# Designing a nanobody against a Streptomyces DUF1330 protein

The target is a DUF1330 domain-containing protein from Streptomyces.

Target sequence: MMRTSGLVPTPEQAAGLLAGEGSGEIVMVNLLKFSDRPEEYGRYEELVRERLADVGAELRWVGLVEHLVVGDPALDGWDAVALVAYPSKEAFTKMVTSGQYQEAAGYRDRGLAATVLLCCTGREGAR

Starting nanobody, numbered sequentially: QVQLVESGGGLVQAGGSLRLSCTASGYDLTIILAAWYRQAPGKERELVAAINNRGKTNYADSVKGRFTISRDNTKNTVSLQMDSLKPEDTAVYYCNAFIFIREEYRFRDFWGQGTQVTVSS

The predicted pose of the binder on its target:
Amino acid sequence: MMRTSGLVPTPEQAAGLLAGEGSGEIVMVNLLKFSDRPEEYGRYEELVRERLADVGAELRWVGLVEHLVVGDPALDGWDAVALVAYPSKEAFTKMVTSGQYQEAAGYRDRGLAATVLLCCTGREGAR
Amino acid sequence: QVQLVESGGGLVQAGGSLRLSCTASGYDLTIILAAWYRQAPGKERELVAAINNRGKTNYADSVKGRFTISRDNTKNTVSLQMDSLKPEDTAVYYCNAFIFIREEYRFRDFWGQGTQVTVSS
């Protein structure tokens, strides 16, 4: 089983991110499923915090998944959700292509069994 | 600052039982994954048992059926019930926890100081 499969964007996913109008704030929604070495993810988070600051990004919210209330049981098993705001898609891209981020990304890959990353737009506080 | 406080070690005769306890001190935290490791003199530290935030457990083959890991989320405590103890179980036992600290939105890994378990013949 390839642990890195599904942990990095496919070419199509990367191209899709770059194709949209990209000057405004985005929120990256992270679904996280920890591996058998979740402390590696803790190390990643510690290292990436400065990288987020470098590009003006902000960790807005983190929550733990307690229960799947509705949905396909195959979607169960997520551990956490993190919402990270970036000033733009360009800010996100600058961060993830930096050499300092690449070192941190190794820890992320070892700390996660699976992930989903969704690039979203919207206004805080909408209900 | 979060600290892990271990208790429950000691000397016991073979065939006996001990219950180890590990409590995470701190406000508004959740243990995501907790584990007990042990290290006997001259040996490397080895995983004994782990439990995640959903209650799923994992055990080393050498302790399956004899040890039970459990957690009490209201007290942020993880326990290891050790039954049918053997001299080979003699070691320092360490609590390890991967903890979410809600106020800071941080995931951090912590280790206890260790507690001695000695099983005599």

All structures and binding effects here are computed from modelled interfaces rather than measured.

## Step 1: R106H

Problem: The binder's R106, in CDR3, lies against target R49, another positive charge. What does histidine do here?

Solution: R106H is expected to enhance affinity and is carried forward. H106 still rests on R49 and adds a hydrogen bond to target E45. The backbone of binder F107 loses its bond to E45, but those of E104 and Y105 now bond to R49, and binder R108 forms a salt bridge with target E46. A mostly uncharged histidine probably relieves the repulsion.

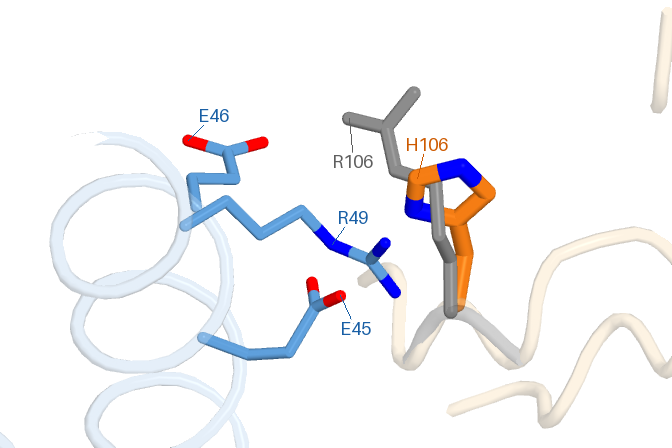
R106H beside target E45, E46 and R49, with the old side chain gray, the new one orange and target residues blue. These views use one predicted model apiece and draw its polar contacts as dashes; the discussion ignores those that don't recur across predictions.

## Step 2: Y105V

Problem: The binder's Y105 covers target strand residues L59, W61 and V62, and its backbone bonds to R49. Is valine enough?

Solution: Y105V is predicted to be strongly deleterious and is dropped. It yields no reliable binding pose, perhaps because valine cannot span the hydrophobic patch.

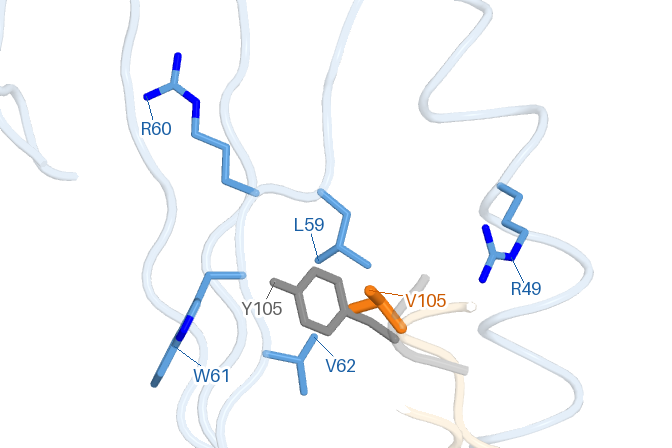
Y105V near target R49, L59, W61 and V62.

## Step 3: F100Y/D109H

Problem: In CDR3, F100 sits on target V62 and L64, while D109 touches target E39. How do tyrosine and histidine fare?

Solution: The pair is predicted to destabilize the complex severely, leaving its arrangement uncertain, and is discarded. A hydroxyl may suit the nonpolar patch poorly, but either mutation could be responsible.

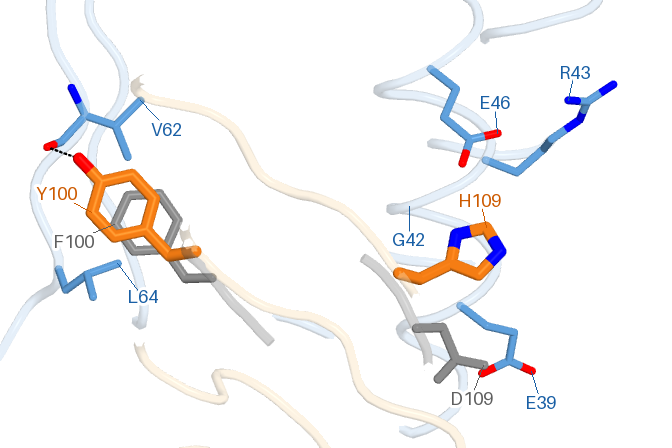
F100Y/D109H with target E39, V62 and L64.

## Step 4: Y105M

Problem: Can flexible methionine replace the binder's Y105 over target L59, W61 and V62?

Solution: Y105M is expected to reduce affinity, so tyrosine stays. M105 touches target L59, R60 and W61 but loses V62 and the backbone bond to R49. Together with the valine result, this suggests that the patch prefers a broad ring.

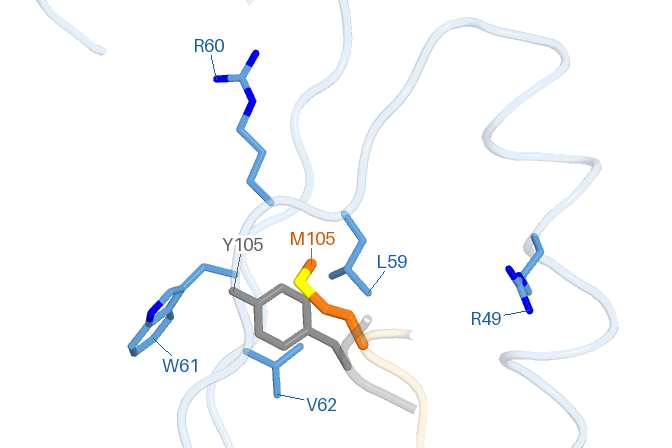
Y105M beside target L59, R60, W61 and V62.

## Step 5: F107V/D109H

Problem: The binder's F107 nestles among target F34, Y41, V62 and L64, and D109 meets target E39. What happens with valine and histidine?

Solution: A large drop in affinity is expected, and neither is kept. The model cannot place the binder with confidence. Valine may underfill the hydrophobic site, though D109H appears in both unsuccessful pairs and could contribute.

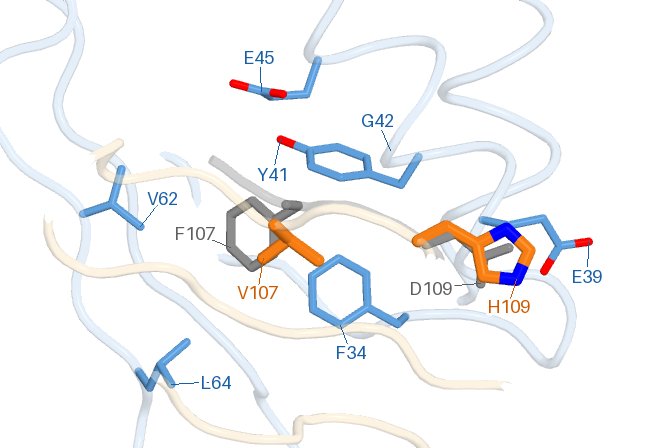
F107V/D109H laid onto the earlier design's pose, near target F34, E39, Y41, V62 and L64.

## Step 6: N53L/R54H

Problem: In CDR2, N53 grazes target V65, while R54 forms a salt bridge with target D76 and bonds to the backbone of W78. What do leucine and histidine change?

Solution: N53L/R54H is predicted to stabilize the complex and joins the best design so far. H54 keeps the W78 bond and trades the salt bridge for a hydrogen bond to target D79. L53 brushes target L64, V65 and D79, while binder F107 leaves L64. The pair may fit this edge more snugly, but the credit cannot be divided.

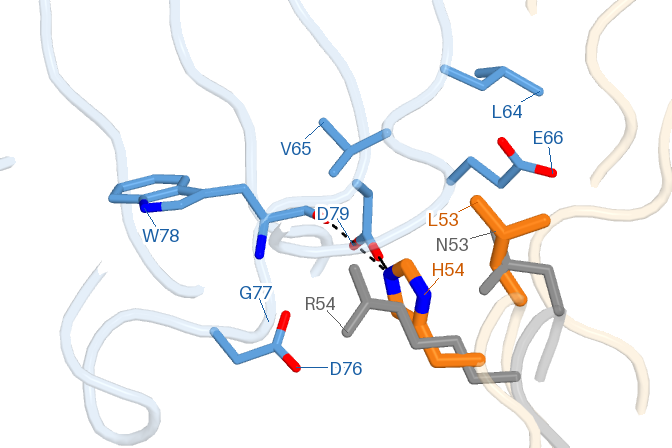
N53L/R54H among target L64, V65, D76, W78 and D79.

## Step 7: D109N

Problem: The binder's D109 now sits close to the negative charge of target E39. Does switching to an amide matter?

Solution: D109N is predicted to be neutral, and aspartate remains. N109 keeps the contact without the like-charge pairing, so that repulsion seems to cost little.

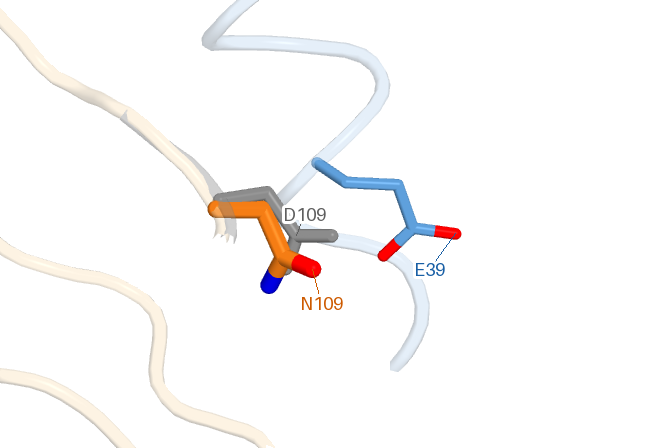
D109N next to target E39.

## Step 8: R108K

Problem: In the best design so far, CDR3 residue R108 forms a salt bridge with target E45. Can lysine stand in?

Solution: Affinity is expected to stay about the same, and R108K is not adopted. K108 makes no lasting target contact, suggesting that the bridge is dispensable.

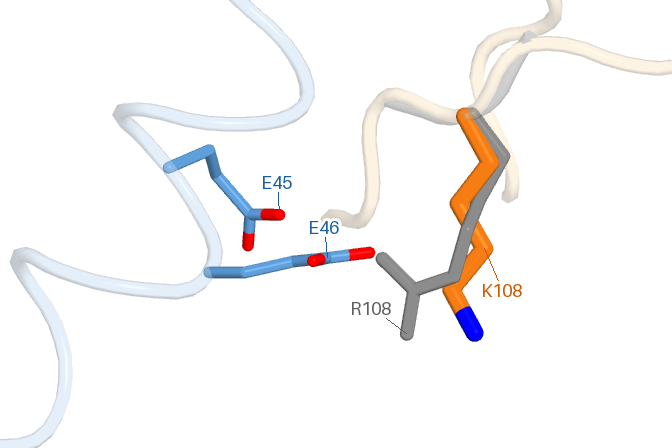
R108K near target E45 and E46.

## Step 9: F100W

Problem: The binder's F100 lies on target V62 and L64. What does a larger ring do?

Solution: F100W is predicted to be deleterious and is set aside. W100 keeps both contacts, and binder H106 gains some along the target helix, but F107 loses target V62 and R108 loses its salt bridge. The extra bulk may crowd the rest of CDR3.

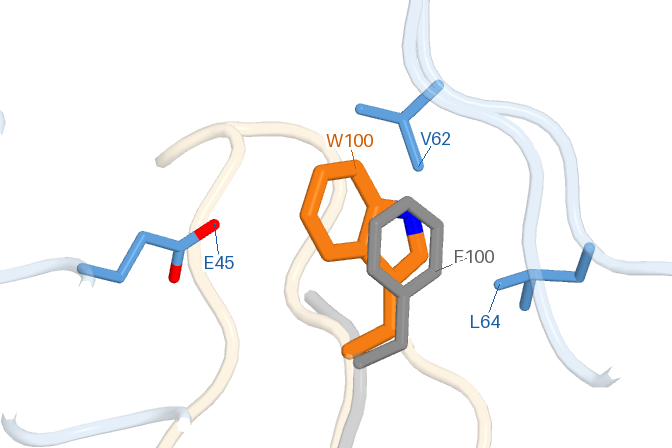
F100W with target E45, V62 and L64.

## Step 10: I32V/L53P

Problem: I32 in CDR1 contacts target F34 and L64, and L53 in CDR2 lightly touches target L64, V65 and D79. How do valine and proline compare?

Solution: Together they are expected to reduce affinity sharply, so both are dropped. V32 keeps its partners, P53 skims only D79, and binder Y105 and R108 lose their bonds to target R49 and E45. Looser packing or a proline-distorted loop could be at fault.

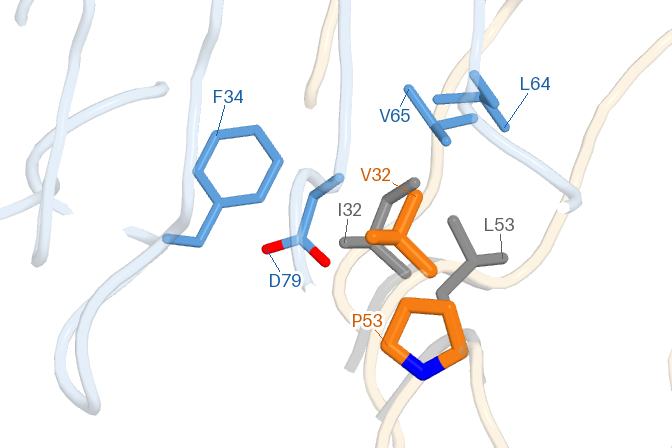
I32V/L53P near target F34, L64, V65 and D79.

## Step 11: F107L/D109E

Problem: The binder's F107 rests on target F34, Y41 and V62, with D109 beside target E39. What follows from leucine and a longer acid?

Solution: This pair is predicted to be highly deleterious and is not retained. No dependable pose emerges. Leucine may lack the needed flat surface, or glutamate may press its charge closer to E39.

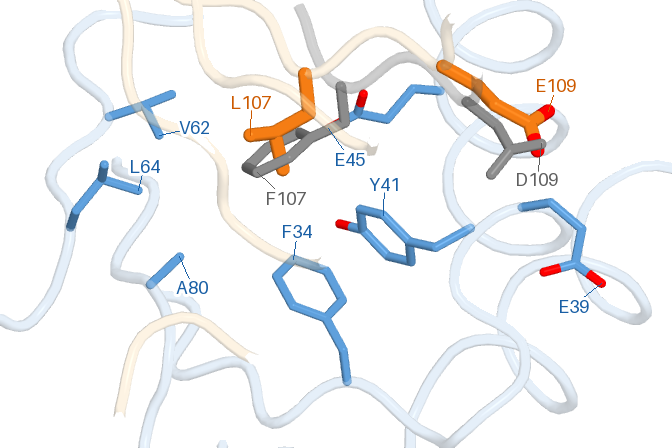
F107L/D109E with target F34, E39, Y41 and V62.

## Step 12: L53F

Problem: The binder's L53 only brushes target L64, V65 and D79. Does phenylalanine make a difference?

Solution: The predicted effect is neutral, so leucine stays. F53 settles against L64, but this peripheral contact apparently adds little.

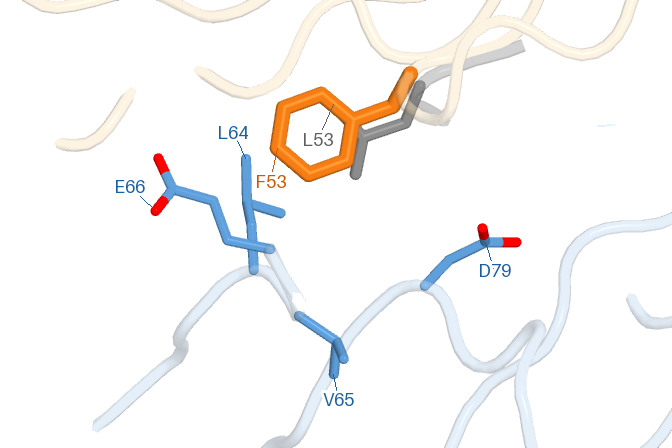
L53F beside target L64, V65 and D79.

## Step 13: E104P

Problem: The backbone of CDR3 residue E104 bonds to target R49. How does proline behave here?

Solution: E104P is predicted to destabilize the complex and is left out. P104 has no consistent contact, binder Y105 loses target R49 and L59, and the bond to target E45 passes from H106 to the F107 backbone. Proline probably reshapes the loop.

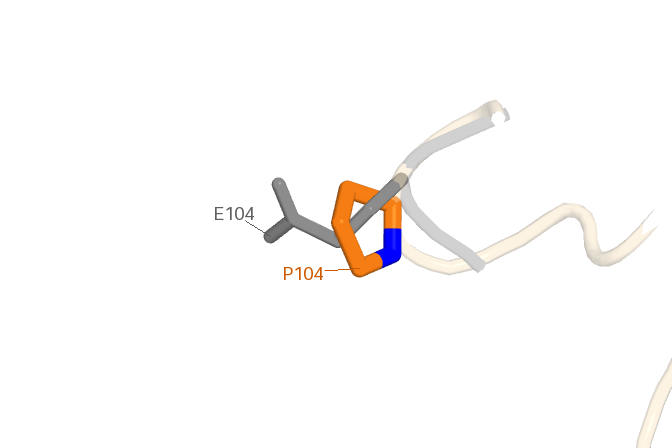
Close-up of E104P.

## Step 14: F107D

Problem: What if aspartate replaces the binder's F107 against target F34, Y41 and V62?

Solution: F107D is expected to reduce affinity greatly and is discarded. The binder has no convincing placement. This single mutation shows that position 107 matters, probably because a small, charged side chain cannot fill a hydrophobic site.

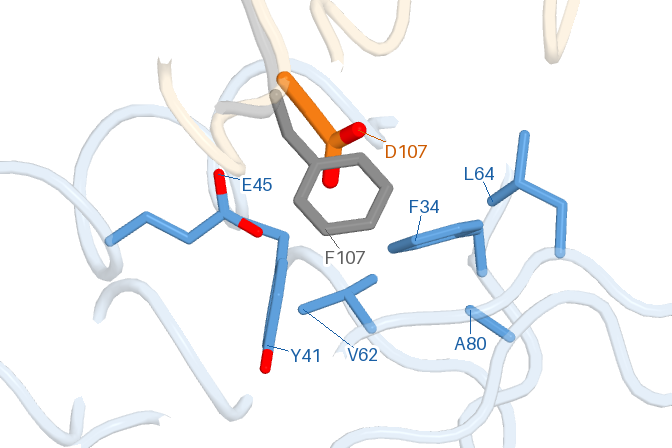
F107D among target F34, Y41, E45 and V62.

## Step 15: L33R

Problem: L33 in CDR1 leans on P38 in a target helix. What does arginine do?

Solution: L33R is predicted to be beneficial and enters the best design so far. R33 still leans on P38, while binder R108 loses its salt bridge. These contacts do not explain the gain, although positive charge may suit the nearby target acids D36 and E39.

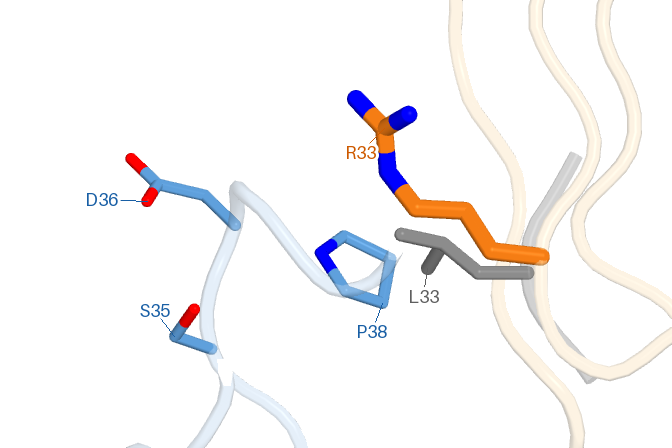
L33R near target S35, D36 and P38.

## Step 16: F98P

Problem: F98 in CDR3 presses on target F34, P38 and E39. Can proline take its place?

Solution: Major destabilization of the complex is predicted, with no trustworthy pose, and phenylalanine stays. Proline removes the aromatic surface and may also disturb the base of CDR3.

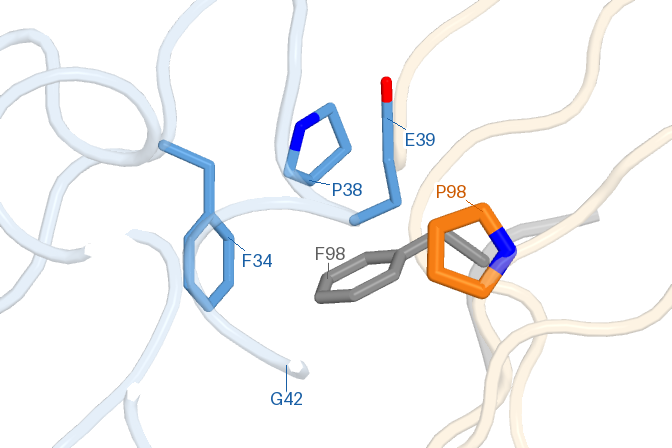
F98P with target F34, P38, E39 and G42.

## Step 17: F100I/F107H

Problem: The binder's F100 covers target V62 and L64, and F107 meets target F34, Y41 and V62. How do isoleucine and histidine perform?

Solution: The combination is predicted to be severely deleterious and is dropped. The binding arrangement becomes uncertain. Both mutations shrink the hydrophobic surface facing V62, a plausible cause, but their shares are unknown.

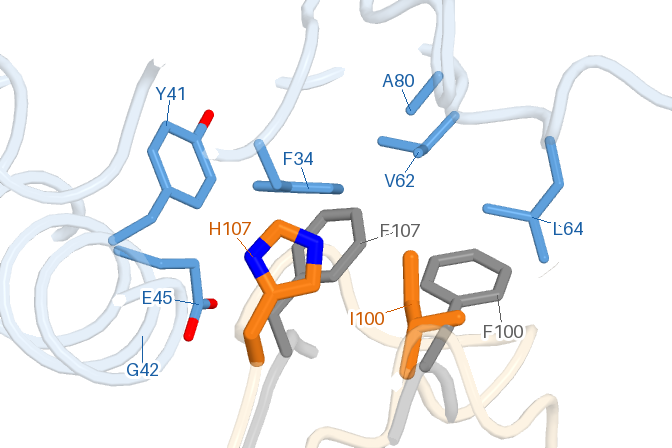
F100I/F107H laid onto the earlier design's pose, near target F34, Y41, V62 and L64.

## The final design

The best design overall carries L33R/N53L/R54H/R106H. Its interface is modelled with confidence, and its affinity is expected to be far higher than that of the starting nanobody.

Final sequence: QVQLVESGGGLVQAGGSLRLSCTASGYDLTIIRAAWYRQAPGKERELVAAINLHGKTNYADSVKGRFTISRDNTKNTVSLQMDSLKPEDTAVYYCNAFIFIREEYHFRDFWGQGTQVTVSS

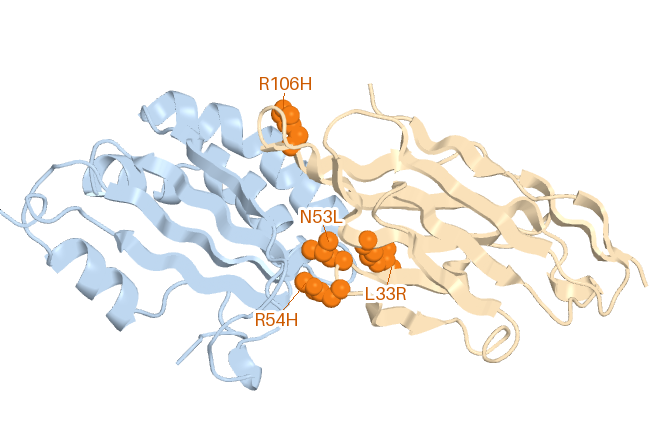
The final complex, with the target pale blue, the binder pale orange and the changed side chains as orange spheres.

## What this target wants

The predictions favor aromatic side chains in CDR3: binder F98, F100 and F107 over target F34, P38, Y41, V62 and L64, and Y105 over target L59, W61 and V62. Binder T30 and I32 add further packing from CDR1.

Around this core, they favor histidine at binder position 106, beside target E45 and R49, and a loop that lets the backbone at 104 and 105 bond to R49. Arginine is preferred to leucine at 33, as is the L53/H54 pair near target W78 and D79. There is some latitude at the edges, where K108, N109 and F53 are each predicted to be neutral.

The models argue against arginine facing target R49, tryptophan at binder position 100, valine or methionine at 105, aspartate at 107, and proline at 98 or 104. The other replacements at 100 and 107, along with I32V, L53P, D109H and D109E, fare poorly only in pairs, so their individual costs remain uncertain.